An exposed phenylalanine, set in a loop just beyond a strand bearing a second phenylalanine, marked the binding site on the target, a DNA primase from a termite gut metagenome.

The target sequence, possibly a single domain of the enzyme, was: MNIAQAKNIPLADYLQSIGITPCKKQGNNLWYYSPFRTETEASFKVNLVRNQWFDFGMGKGGNMLDFVMEQQGIEDISHALQILSGKVARISPVNSFSFRRQHLRD

The starting design, an 85-residue helical minibinder, was: DDDDPNATPQQRRVHRQIIRILRRLIRENKMSPRKARKVLRALRRALRRGNTTRVLKAAGAVVEESMSIQEMNRLAARLMRMLAQ

In silico complex, binder last:
């Protein structure tokens, strides 16, 4: 997977696949509780047109690769591409990538 | 407004910075004066509470109209530094 392919993965679809759903929609923006920390006020926004996120609690945003780097605590784009490729390859219709987050909701 | 007796110097700097950006966006027809006033009211409320997240959210309405994500990151970093002083 190259950088262009990774950037074209829709952030909202990726978040859905790991069990993270928006709190509300406002125009072309979806609002979420931050996927990076626990909070009581939604501060994480996805712009559907630009396919970019911004976390107003952290004061930081980016594309799909920046999301993976923040989530995993890494700064290496090649490493983020490898991780993202592995996560996508492990997703099946039944055994979704969301196992890491969703199975705790019971 | 600018006459809040409880405003800190950094709060006043943030307020002036956002006013400058809003004036530019209005001149460029990228924001209506009505929306700019709404942003400023939200900003003043957030500054009084000292909540960095709400200050950044109020400023974010400005950036959604005309800024790249790189510009948003730079603005947010600048505002956070101003508020930490």

All structures were computed, and every effect on binding was judged from a prediction model's assessment of the interface rather than measured.

In the starting model, binder helix 3 covered that loop phenylalanine, target F56, and formed salt bridges with target E41 and K45. Helix 4 lay over target F54 and the glycine-rich stretch from M58 to G61. Each mutant was built from and compared with the incumbent, the best design up to that point.

R54L/N73S replaced binder R54, which formed a salt bridge with target E41, and binder N73, which hydrogen-bonded to the backbone of target G61. The mutant was predicted to bind far worse and could not be placed reliably on the target. Leucine has no charge and serine may have been too short to reach the backbone, so either mutation could have been responsible.

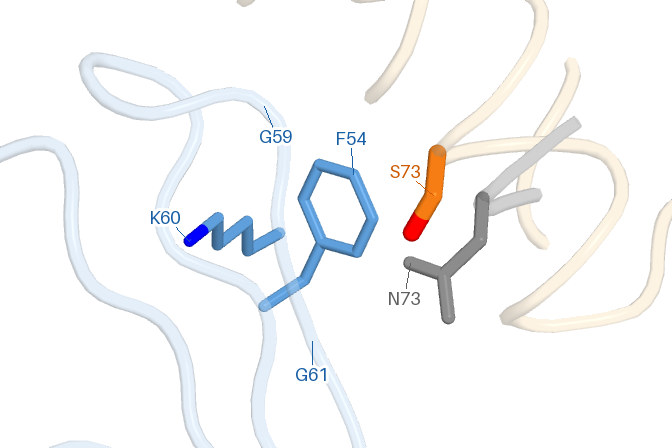
N73S is shown with the old side chain in gray, the new one in orange, and target F54, G59, K60 and G61 in blue. Each close-up shows one of several predicted models, with close polar atoms joined by dashes; a bond that most other predictions lack is treated as absent in the text.

T52R altered a helix 3 threonine that had no persistent contact with the target. Predicted binding was essentially unchanged, and the mutation was not kept. The arginine also found no steady partner, suggesting a tolerant position outside the interface.

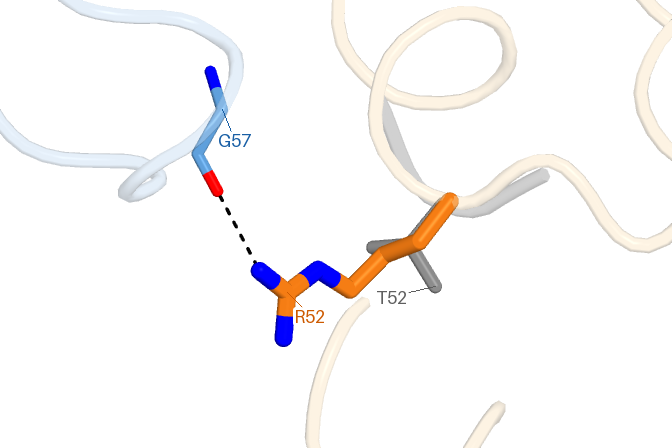
T52R is shown with target G57.

In L56V/N73H/A76V, the original binder residues touched target F56, the G61 backbone and G59, respectively. These mutations were predicted to impair binding severely, and no dependable bound arrangement emerged. Valine is shorter than leucine, bulkier than alanine and less suited to a helix than either. It may have loosened one contact and crowded another, while histidine may have disturbed the hydrogen bond.

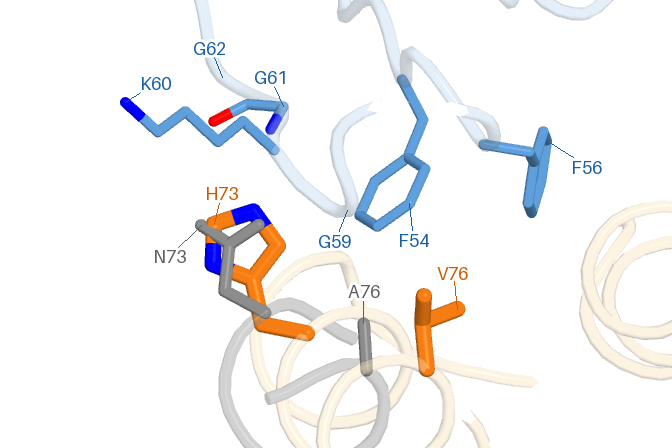
N73H and A76V are shown with target F54, F56 and G59 through G62.

H15Q/I69M/M72F combined a mutation at a non-contacting helix 1 position with two in helix 4, where I69 rested on target Q52, F54 and G61, and M72 on target F54. This mutant outperformed the starting design in silico and became the incumbent. Binder M69 kept the same partners and Q15 had none, whereas F72 lay against both target F54 and F56. An aromatic ring spanning the two phenylalanines was a plausible source of the gain, although it was not tested alone.

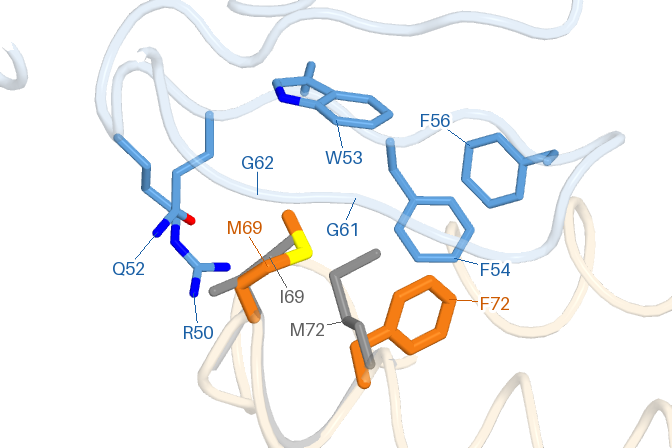
I69M and M72F are shown with target residues including Q52, F54, F56 and G61.

L56M/E64D/N73Y changed the binder leucine against target F56, the asparagine bonded to target G61, and E64, which had a salt bridge to target K45 and a backbone hydrogen bond with target R50. Much weaker binding was predicted, with no well-defined complex. The shorter acid or the bulky tyrosine may have fitted poorly, but the effects could not be separated.

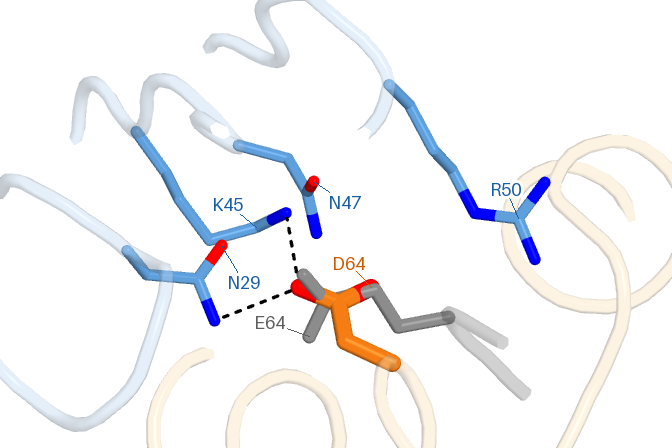
E64D is shown with target N29, K45, N47 and R50.

R54K/K57I/F72D altered the binder arginine paired with target E41, the new aromatic ring, and K57, which lay along target W31 and F56 and hydrogen-bonded to the A42 backbone. The combination was predicted to diminish binding sharply. Its position on the target was uncertain, but isoleucine cannot form lysine's side-chain hydrogen bond, and aspartate would probably be costly to bury against two phenylalanines.

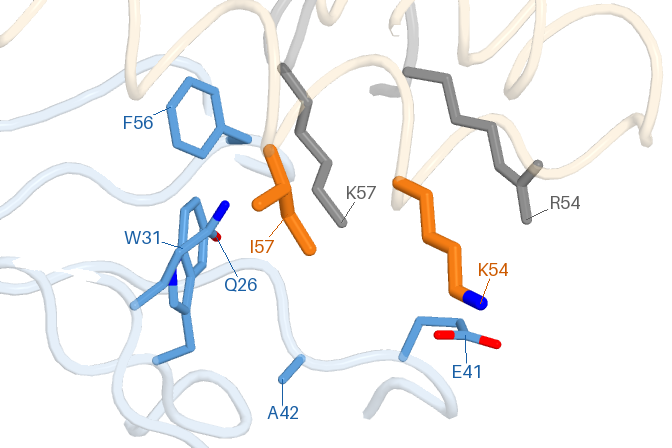
K57I and R54K are shown with target Q26, W31, E41, A42 and F56.

E64D/F72K shortened the binder acid that engaged target K45 and R50 and replaced the ring touching target F54 and F56. The mutant underperformed the incumbent by a wide margin in silico. Binder D64 retained both interactions, but K72 kept only F54 of the aromatic pair and brought its positive charge near target R50. Binder M67 also lost a backbone hydrogen bond with R50. Repulsion and reduced nonpolar contact at position 72 seemed the likelier explanation.

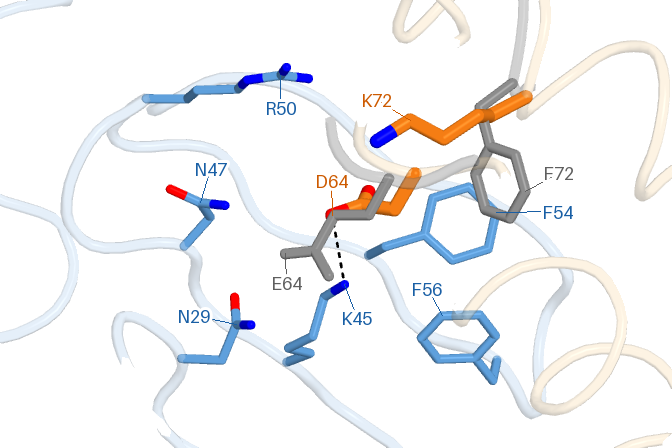
E64D and F72K are shown with target residues including K45, R50, F54 and F56.

E65H replaced a helix 3 glutamate that only grazed target R50. The mutant was predicted to bind about as well as the incumbent, which was retained. Histidine likewise just brushed R50, and a new contact between binder K57 and target S43 brought no evident benefit. The charge at position 65 therefore appeared dispensable.

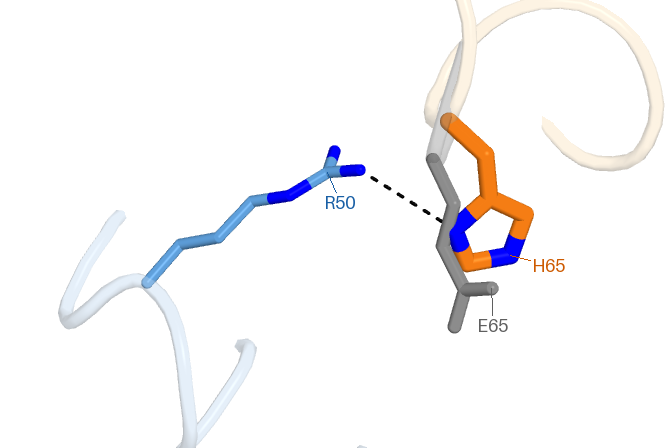
E65H is shown with target R50.

V39I/E65D/M69K involved a helix 2 valine with no target partner, the same peripheral glutamate, and the methionine seated on target Q52, F54 and G61. It was predicted to bind far more weakly, and the model settled on no clear placement. A charge introduced at a packing position was the most plausible cause, though the other mutations may have contributed.

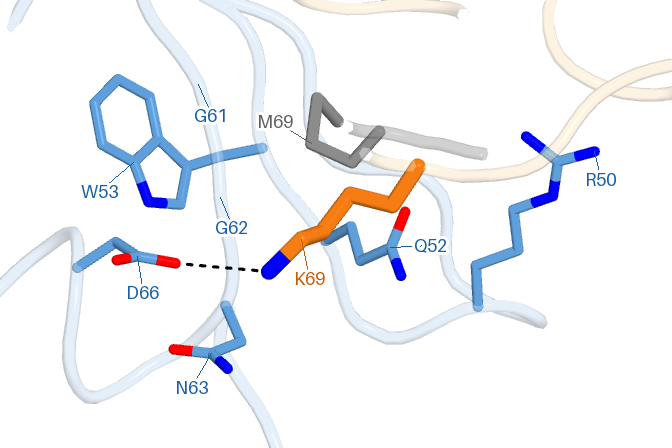
M69K is shown with target residues including R50, Q52, G61 and G62.

In G60A/E64V/E65M, binder G60 and E65 had made glancing contact with target F56 and R50, respectively, while E64 had engaged target K45 and R50. The mutations were predicted to impair binding greatly and left the complex poorly defined. Valine could not have preserved the salt bridge, and the added methyl group at position 60 might have crowded target F56.

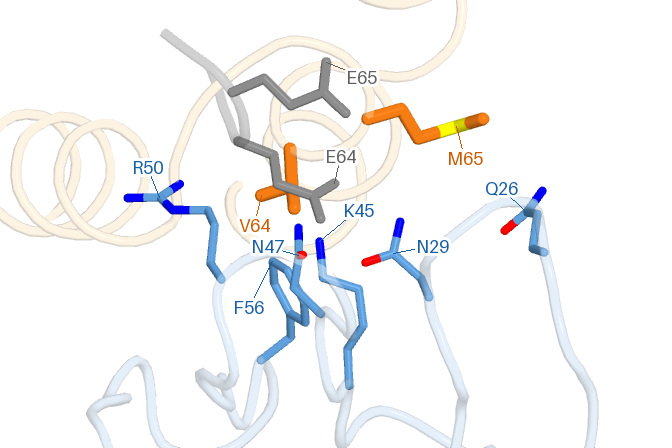
E64V and E65M are laid onto the earlier design's pose, with target residues including K45, N47, R50 and F56.

T8S removed a methyl group from a binder loop residue that made no lasting target contact. It was predicted to improve binding and was carried forward. The serine made no such contact either, so the contacts at this position did not explain the gain.

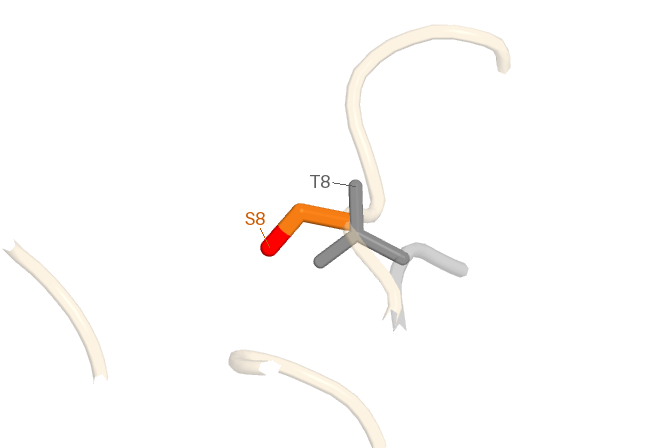
T8S is shown with the old binder laid onto the new pose and no target residue close enough to draw.

K57P/E64N/A77L replaced the binder lysine then touching target W31, A42, S43 and F56, the glutamate paired with target K45, and a non-contacting helix 4 alanine. Binding was predicted to be far worse, and no reliable docking was obtained. Proline probably distorted helix 3 while removing the lysine's contacts, and asparagine offered no charge to target K45.

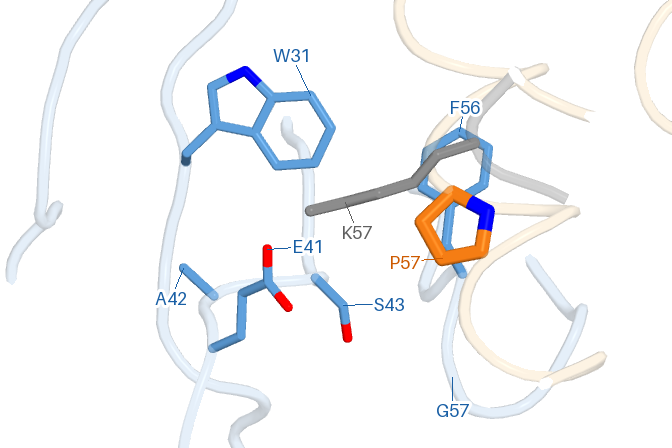
K57P is laid onto the earlier design's pose, with target W31, E41, A42, S43, F56 and G57.

K30G/T52R changed a binder loop lysine and the helix 3 threonine examined earlier, neither in steady contact with the target. The pair was predicted to boost binding, and this mutant became the incumbent. Neither new residue engaged the target, but binder M69 gained contact with target G62, while binder E65 lost a hydrogen bond it had by then formed with target N47. Because T52R alone had been neutral in the starting design, the glycine may have helped the helices settle differently, although K30G was never tested separately.

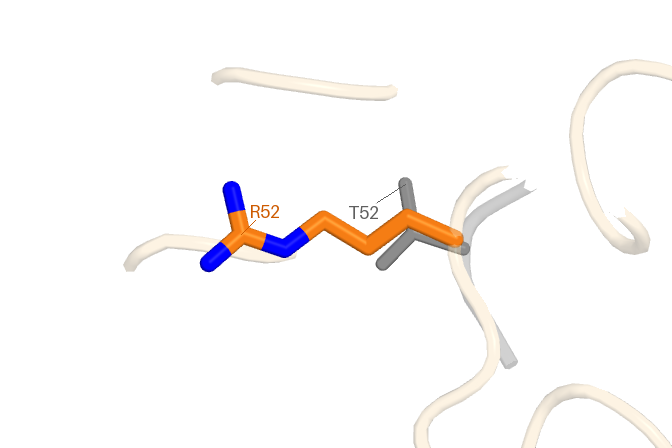
T52R is shown with no target residue near enough to draw.

T53S/E64H altered the binder threonine resting on target F56 and G57 and the glutamate engaging target K45 and R50. In silico, the mutant underperformed heavily. Binder S53 exchanged its packing for a hydrogen bond to target S43, H64 kept the backbone bond with R50 but not the salt bridge, and M69 withdrew from target G62. The new hydrogen bond apparently could not offset these losses.

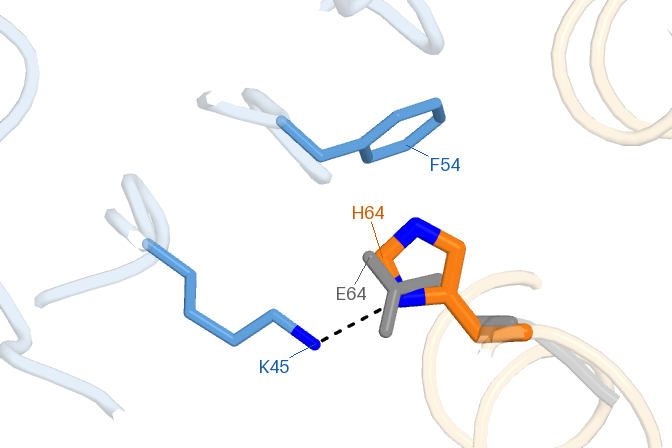
E64H is shown with target K45 and F54.

E64Q/M67F neutralized the same glutamate and replaced a binder loop methionine that shared a backbone hydrogen bond with target R50. The mutant was predicted to bind more weakly. Binder F67 preserved that bond, whereas Q64 lost the salt bridge to target K45 and only skimmed R50, making E64Q the more likely cause.

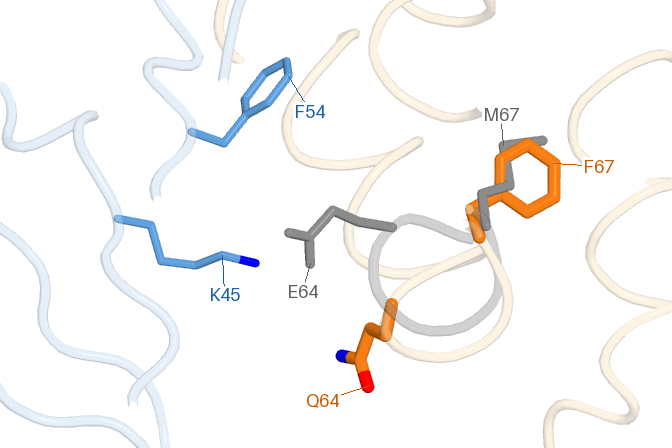
E64Q and M67F are shown with target K45 and F54.

R54Y/E65Q/N73Y replaced binder residues that made, respectively, a salt bridge with target E41, a backbone hydrogen bond with target R50 and a hydrogen bond to the target G61 backbone. These mutations were predicted to diminish binding drastically, leaving no trustworthy model of the complex. Loss of the charge pair and a large ring pressed against the target backbone were both possible reasons.

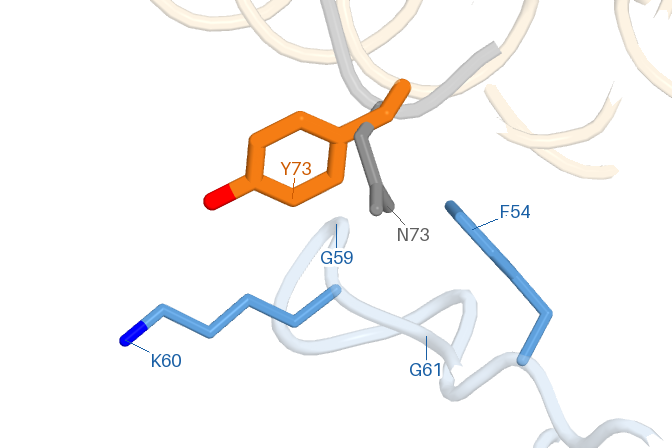
N73Y is shown with target F54, G59, K60 and G61.

The best design overall carried T8S/H15Q/K30G/T52R/I69M/M72F. It had a confidently modelled interface and was predicted to bind far more tightly than the starting design.

Its sequence was: DDDDPNASPQQRRVQRQIIRILRRLIRENGMSPRKARKVLRALRRALRRGNRTRVLKAAGAVVEESMSMQEFNRLAARLMRMLAQ

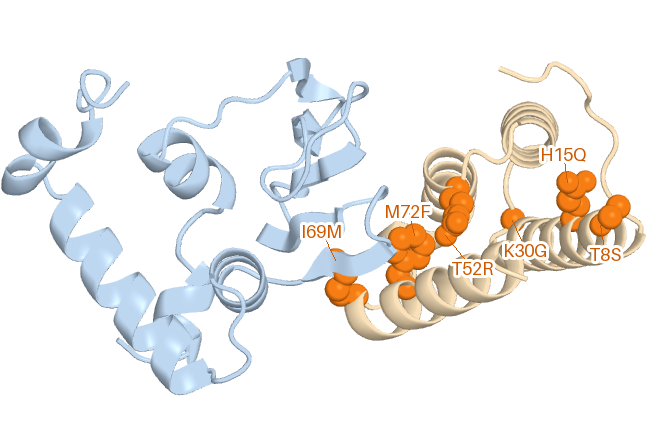
The final complex is shown with the target in pale blue, the binder in pale orange, and side chains that differ from the start as orange spheres.

Overall, the predictions favored a binder that covered target F54 and F56 with nonpolar surface. In the best design, an aromatic ring at binder position 72 spanned both, T53 and L56 lay against F56, and an uncharged, flexible M69 reached from target Q52 and F54 to G61 and G62. Against the glycine-rich stretch, the favored binder residues were compact: alanine at 76 and a hydrogen-bonding asparagine at 73. Complementary charges bordered this core, with binder E64 facing target K45 and binder R54 and K57 facing target E41, the long lysine also lying along target W31, S43 and F56. Backbone hydrogen bonds linked binder positions 64, 65 and 67 to target R50.

The predictions disfavored mutants with a charge at binder position 69 or 72, a proline in helix 3, or any of the tested replacements for R54, K57, E64 or N73, although these mutations always came with others and their individual costs remained inferences. Binder positions 52 and 65 tolerated the single mutations tried, and gains accompanied mutations in non-contacting loops. The predictions thus favored preserving the nonpolar core and its polar border while varying positions outside them.